# Reading the interface of a minibinder for a DUF2007 protein

Target, a DUF2007 domain-containing protein from Brevibacillus: MAAIIALFRDEQEAQQVIRQLVLESAIQSITFLHGHDHHAMPGHPDSSISDALHRQGFAAEQCASCMQALGDGRAAVLLECDDAADMLVALHSYGVRNYHMA

Starting binder, 90 residues: MSVKEEVKEKAEEFLKNIGEKEFSPAERIDAFVTLVFFIILALNEDKDEITLSKSTIRTIRSMAEEIKRVPPEEVKKFLKELFEDYFKNQ

In silico complex, binder last:
């Protein structure tokens, strides 16, 4: 099982790409990561995403990069897959170049 | 009107609109996956993380294969039934 964080310009781009990827056989799980403050939630529970990414095996700088992208209003999607190489080929075929591997 | 009922109403309106067009097999699949994503993401918009599990992904793929085989006029009915069943079981 491999984990990849894909970073997108915005939620619309992320959904467009992920709709195509959902048909790929290598994908085991897709998690849309939302910025906490963008939900108008009181209390600001933002650290839970960073902690979850760290538990998935992402390095501290990778987690920070993802959190910064979310804070900038960009979109991030966590992909869990059986074969990282097949997933990266699929991401590249849709023009996705901004990602982190665990 | 609740957020859930508003999402259902808008999804039904969307299904009616796409039912007025003749669909290629690729367009049927895209409409189905778009509707499923719309429902799941809208119903969970208040969450920090929204996960499509392996089981959910497998179900989406299976239904996409079935939609390729049905006549165009039945695609609207199939999508409407899927939407209504999903909201009934929430």
């Amino acid at each position: 099982m491999a984990a990849i964080i894909a970073l997108f310009r915005d939620e619309q781009e992320a959904q467009q790409v992920i709709r195509q990827l959902v048909l790929e056989s290598a994908i085991q799980s897709i998690t849309f990561l939302h910025g906490h403050d963008h939900h108008a939630m009181p209390g600001h529970p933002d650290s839970s995403i960073s902690d979850a990414l760290h538990r998935q095996g992402f390095a501290a700088e990778q987690c920070a990069s993802c959190m910064q992208a979310l804070g900038d209003g960009r979109a991030a999607v966590l992909l869990e897959c059986d074969d990282a190489a097949d997933m990266l080929v699929a991401l590249h075929s849709y023009g996705v170049r901004n990602y982190h591997m665990a | 009107m609740s957020v859930k009922e508003e999402v259902k109403e808008k999804a039904e309106e969307f299904l009616k609109n796409i039912g007025e067009k003749e669909f290629s097999p690729a367009e049927r699949i895209d409409a189905f996956v778009t509707l499923v994503f719309f429902i799941i993401l809208a119903l969970n918009e208040d969450k920090d993380e929204i996960t499509l599990s392996k089981s959910t992904i497998r179900t989406i793929r299976s239904m996409a294969e079935e939609i390729k085989r049905v006549p165009p006029e039945e695609v609207k009915k199939f999508l409407k039934e899927l939407f209504e069943d999903y909201f009934k079981n929430q």

The site comprises a target helix bearing Arg19, Val22 and Leu23, a strand from Gln28 to Leu33, and a loop bearing His34 and His36. The binder pairs its own strand with the target's and lays its second and third helices against the site.

All structures and outcomes here are computed, so real binding may differ. Each mutant is compared with the parent, the best design so far, and substitutions always refer to the binder.

## I29V and E45T

Problem: What affinity change is expected with I29V and E45T?

Solution: A decrease. Val29, in the second helix, meets target Leu23 more fully than isoleucine does, while loop position 45 has no steady partner either way. Packing on target Val22, Phe32 and Leu33 thins elsewhere, for no evident reason.

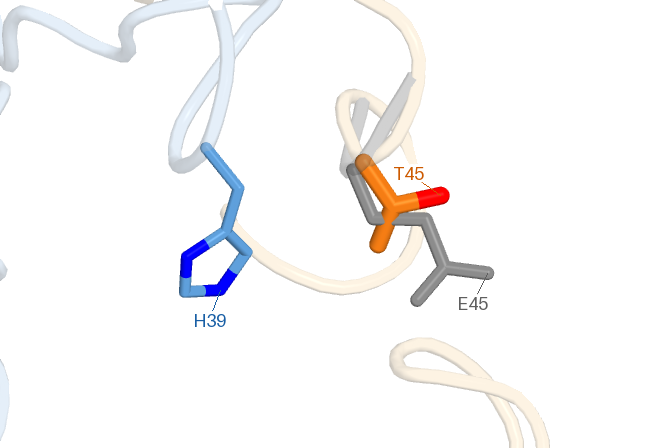
E45T near target His39, with the old side chain gray, the new one orange and target residues blue. These views use one predicted model apiece and draw its polar contacts as dashes; the text follows the consensus of the predictions, so the two can differ.

## F37V and E49I

Problem: Is the F37V, E49I mutant predicted to bind more tightly?

Solution: No, binding is essentially unchanged. In the second helix, Phe37 covers target Ile18, Arg19, Val22 and Phe32; the smaller valine only grazes the last two. Binder strand position 49 shifts from target Leu33 to Ser48 and Ile49, perhaps compensating.

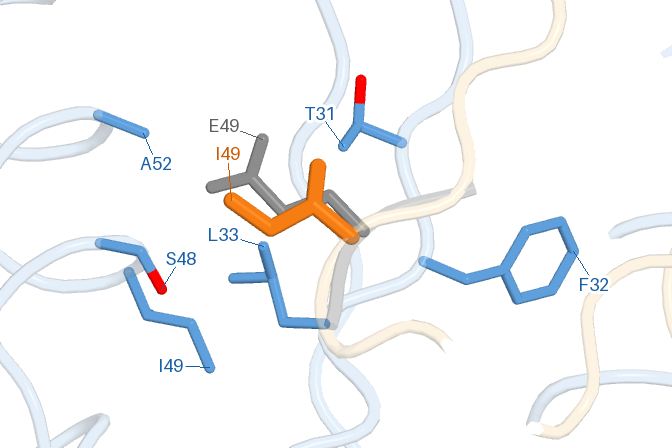
E49I with target Leu33, Ser48 and Ile49.

## D48K and I60L

Problem: Is the D48K, I60L mutant predicted to be better, worse or the same?

Solution: Far worse. Loop residue Lys48 keeps the backbone hydrogen bond to target His34 and trades His36 packing for a salt bridge with target Asp46. In the third helix, Leu60 largely loses target Val22. Binder Asp30 also loses its salt bridge to target Arg19, which may outweigh the new one.

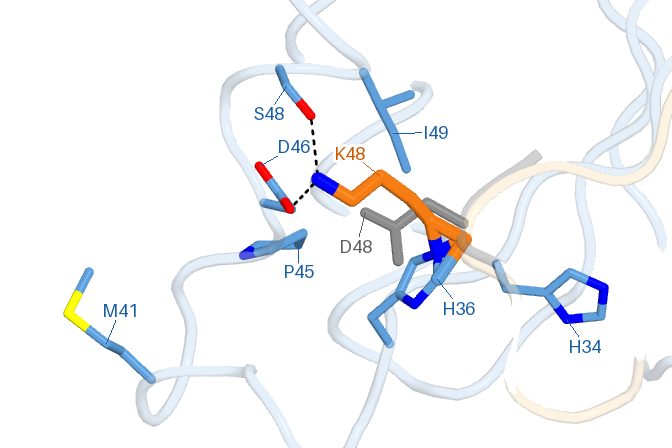
D48K with target His34, His36 and Asp46.

## F37I and E45S

Problem: Which way does predicted binding move with F37I and E45S?

Solution: It stays about level. Of the ring's partners, Ile37 retains only target Arg19, and Ser45 just brushes target His36. An aromatic side chain at 37 appears dispensable.

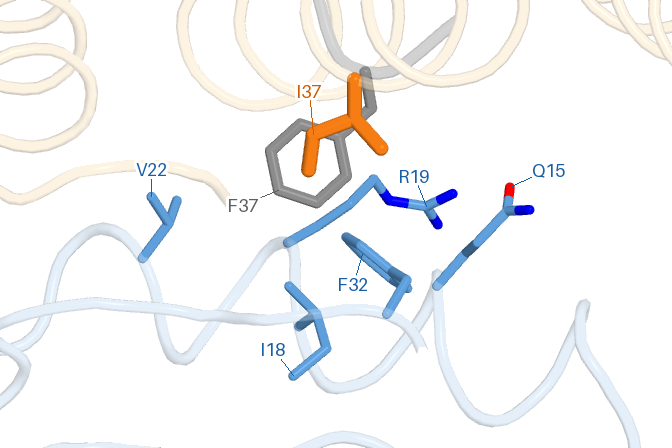
F37I with target Ile18, Arg19, Val22 and Phe32.

## K47R and I60M

Problem: Would you expect K47R and I60M to loosen the binder's hold?

Solution: Yes, the modelled hold loosens. Loop position 47 still only skims target His34, and Met60 still rests on target Val22. The losses are remote, including the salt bridge to target Arg19. Both replacements of Ile60 accompany that loss, though neither is tested alone.

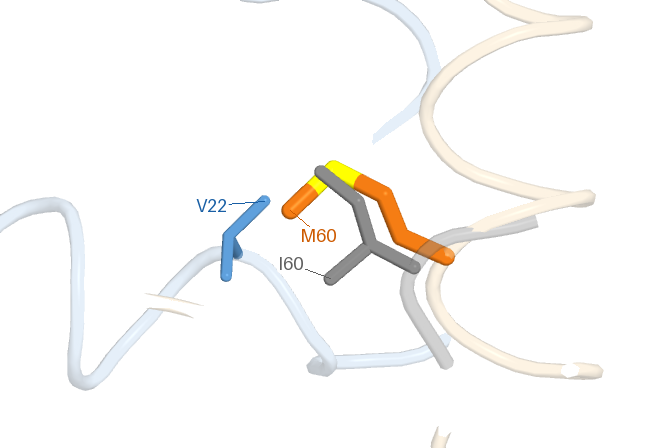
I60M with target Val22.

## E45K, R61M and A64K

Problem: What affinity change is expected with E45K, R61M and A64K?

Solution: A large decrease, with no reliable bound structure. The parent's Arg61, in the third helix, hydrogen-bonds to the backbone of target Val22 and Glu24, which methionine's side chain cannot do. Lysine also replaces little Ala64 beside target Leu23. Either could matter more than the change at Glu45, which lacks a steady partner.

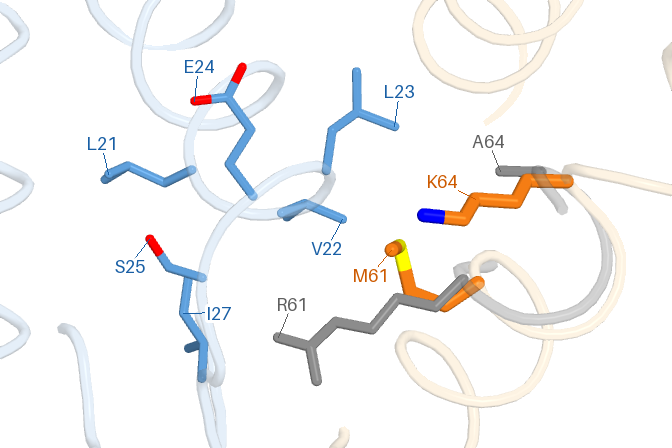
R61M and A64K with target Val22, Leu23 and Glu24.

## L52F and A64G

Problem: Is the L52F, A64G mutant predicted to bind more tightly?

Solution: No, much more weakly, and its placement is uncertain. The parent's strand residue Leu52 pairs with the backbone of target Ile30 and leans on target Phe32. A ring may crowd that spot, or glycine may destabilize the third helix.

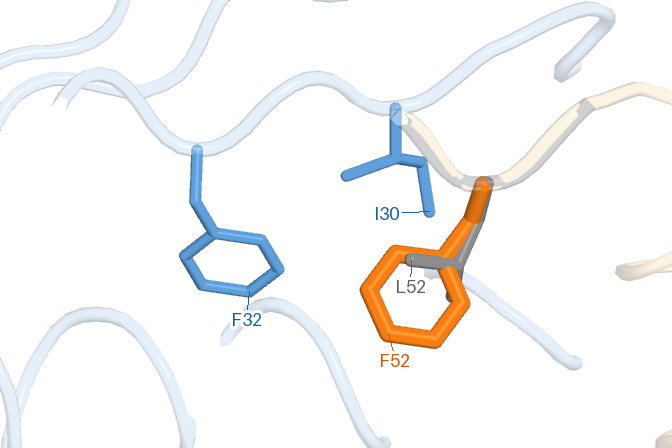
L52F with target Ile30 and Phe32.

## E45D, D46E and I57T

Problem: Is the E45D, D46E, I57T mutant predicted to be better, worse or the same?

Solution: Worse. Neither loop position engages the target steadily, before or after. In the third helix, Thr57 keeps target Val22 and Ile30 but loses Ser29, and the Arg19 salt bridge disappears. A smaller, polar residue probably suits this greasy patch less well.

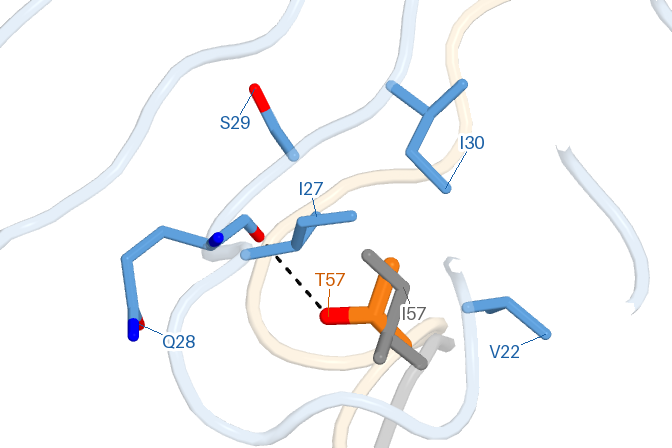
I57T with target Val22, Ser29 and Ile30.

## E45A, E49D and I50V

Problem: Which way does predicted binding move with E45A, E49D and I50V?

Solution: Downward. Ala45 finds no partner, Asp49 moves from target Leu33 to Thr31, and Val50 preserves the backbone bond to target Phe32. Neighboring packing on target Phe32 and Ile49 is lost. Aspartate, a poor strand former, may contribute.

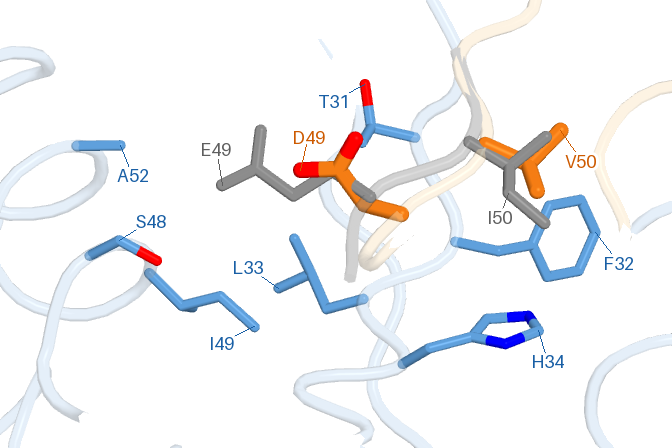
E49D and I50V with target Thr31, Phe32 and Leu33.

## F37L and L41Q

Problem: Would you expect F37L and L41Q to loosen the hold?

Solution: No, the modelled hold tightens, and this mutant becomes the parent. Leu37 keeps the ring's partners except target Phe32. One turn along, Gln41 still lies against Phe32 and turns plain packing on target Gln15 into a hydrogen bond. Binder Ile50 gains packing too, although Thr34 loses its hydrogen bond to target Arg19. An amide plausibly suits this partly polar edge.

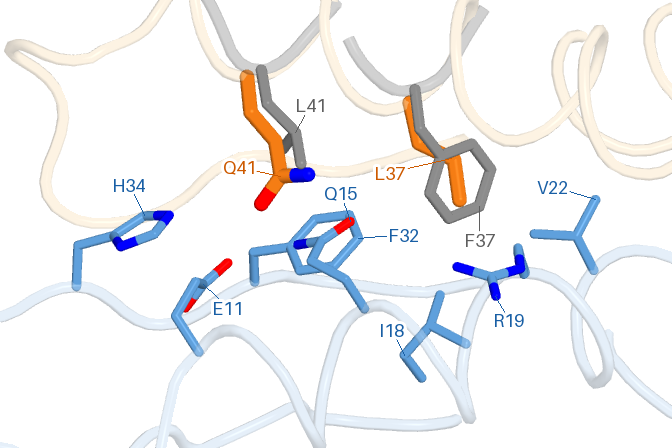
F37L and L41Q with target Gln15, Arg19 and Phe32.

## A26R, D30E and T34D

Problem: What affinity change is expected with A26R, D30E and T34D?

Solution: An increase, so all three second-helix substitutions carry forward. Arg26 reaches target Gln20 and forms a salt bridge with Glu24, where alanine has no steady contact. Glu30 keeps the bridge to target Arg19 and adds a hydrogen bond to Gln20. Asp34 turns a glancing contact with Arg19 into another bridge. Matching charges probably explain the gain. Meanwhile, binder Gln41 switches its hydrogen bond to target His34.

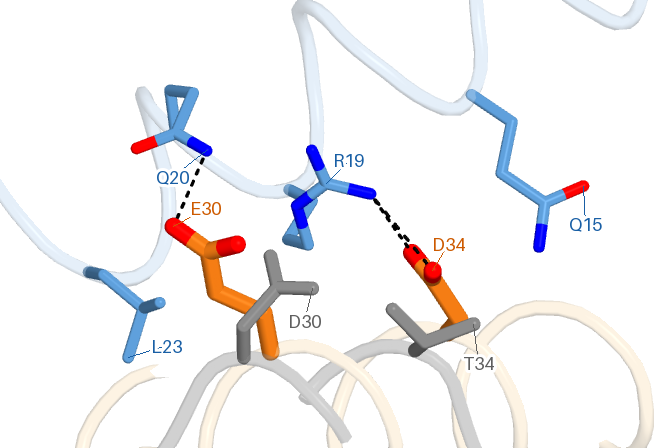
D30E and T34D with target Gln15, Arg19 and Gln20.

## E45K and K47R

Problem: Is the E45K, K47R mutant predicted to bind more tightly?

Solution: No, about as tightly. Position 45 loses its faint contact with target His36, and position 47 gives up a backbone hydrogen bond to it. Binder Gln41 regains its bond to target Gln15. These loop contacts seem expendable.

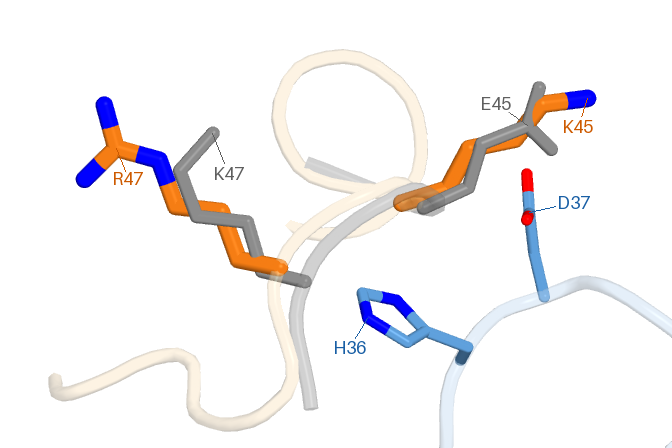
K47R and E45K with target His36 and Asp37.

## I29V and L52V

Problem: Is the I29V, L52V mutant predicted to be better, worse or the same?

Solution: Better, and it becomes the parent. Val29 stays on target Leu23. Val52 keeps its backbone bond to target Ile30 and its packing on Phe32, but no longer packs on Ile30. Contacts only decline, so they do not explain the gain; valine's preference for strands might. I29V also appears in an earlier, poorer mutant, so its own contribution is unclear.

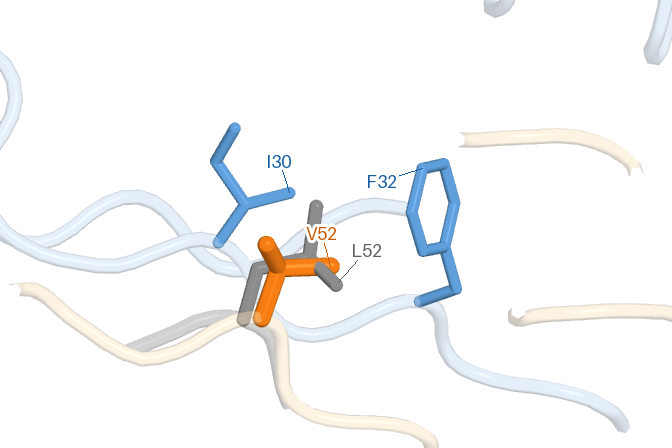
L52V with target Ile30 and Phe32.

## V3P, D48P and K54G

Problem: Which way does predicted binding move with V3P, D48P and K54G?

Solution: It stays about flat. Position 3, in the first helix, makes no steady contact. Pro48 loses a hydrogen bond to target Ser48, and Gly54, in the third helix, loses side-chain contacts with target Gln28. Their backbone bonds to target His34 and Gln28 survive and may be what counts.

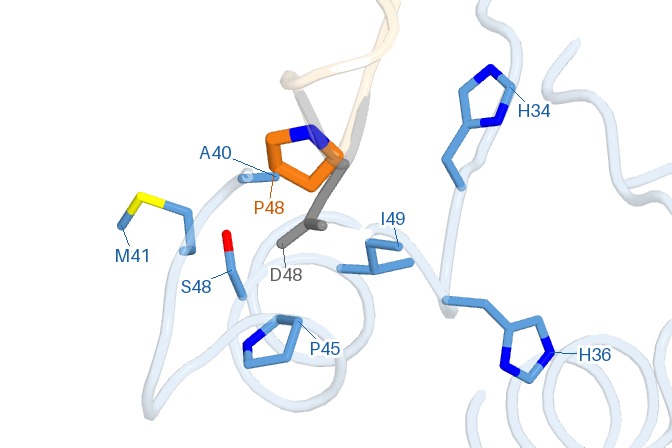
D48P with target His34, Ser48 and Ile49.

## D48P and K54G

Problem: Would you expect D48P and K54G alone to loosen the hold?

Solution: No, the modelled hold is much the same. The same side-chain contacts vanish and the same backbone bonds remain, so V3P appears to make little difference.

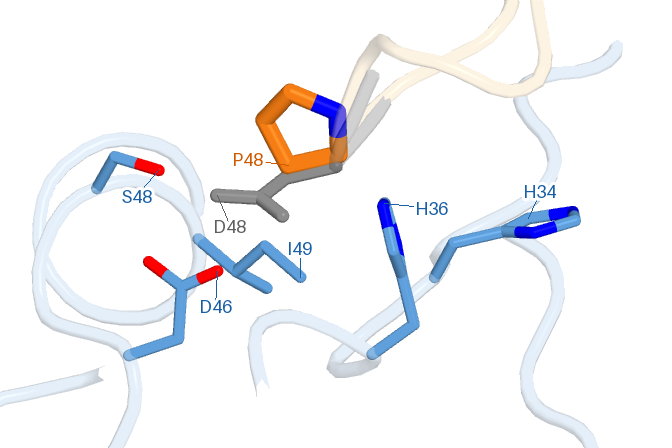
D48P with target His34, Asp46 and Ile49.

## D34P, E45K and E49D

Problem: What affinity change is expected with D34P, E45K and E49D?

Solution: A large decrease. Pro34 still touches target Arg19 but forms no salt bridge. Binder Glu30 loses its bridge too, and both bonds to target Gln20 break, suggesting that proline distorts the helix. Lys45 loses a backbone bond to target His36, and Asp49 moves from target Ile49 to Thr31 and Leu33, so the blame may be shared.

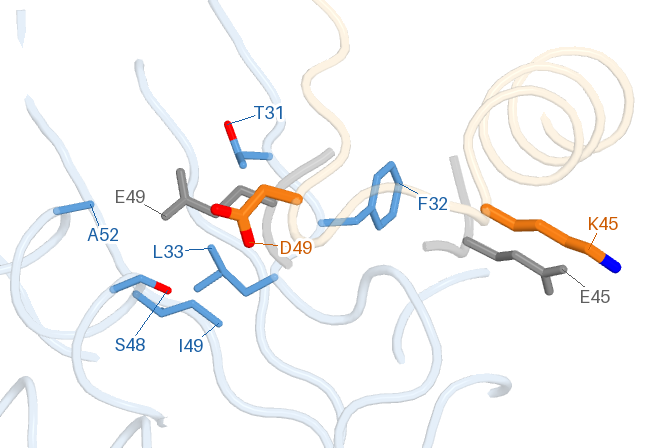
E49D and E45K with target Thr31, Leu33 and Ile49.

## What the predictions favor

The best design carries A26R, I29V, D30E, T34D, F37L, L41Q and L52V. It has a confidently modelled interface and is predicted to bind far better than the starting binder.

Final binder: MSVKEEVKEKAEEFLKNIGEKEFSPRERVEAFVDLVLFIIQALNEDKDEITVSKSTIRTIRSMAEEIKRVPPEEVKKFLKELFEDYFKNQ

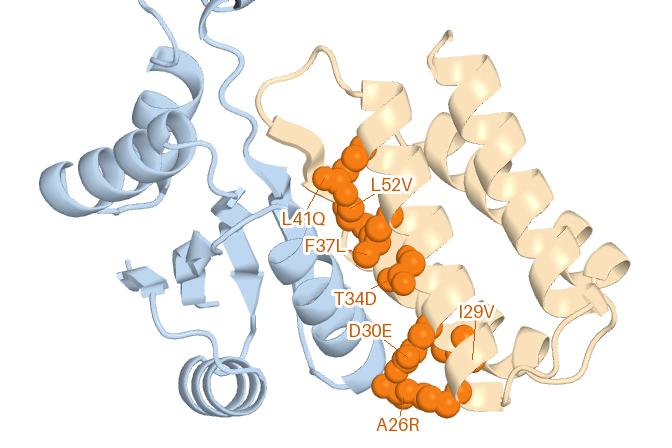
The final complex, with the target pale blue, the binder pale orange and the substituted side chains as orange spheres.

Along the target helix, the predictions favor acids at binder positions 30 and 34 around target Arg19, arginine at 26 facing Gln20 and Glu24, and valines at 29 and 33 against Leu23. Leucine at 37 works well alongside glutamine at 41.

Along the target strand, they favor backbone pairing through binder positions 48, 50, 52 and 54, with a compact hydrophobic side chain at 52. They also favor keeping binder Ile57, Ile60, Arg61 and Ala64, while position 45 seems tolerant.

Proline at 34, lysine at 48, aspartate at 49 and phenylalanine at 52 appear only in mutants predicted to bind more weakly. None is tested alone, but the predictions favor avoiding them, along with anything that breaks the salt bridges to target Arg19.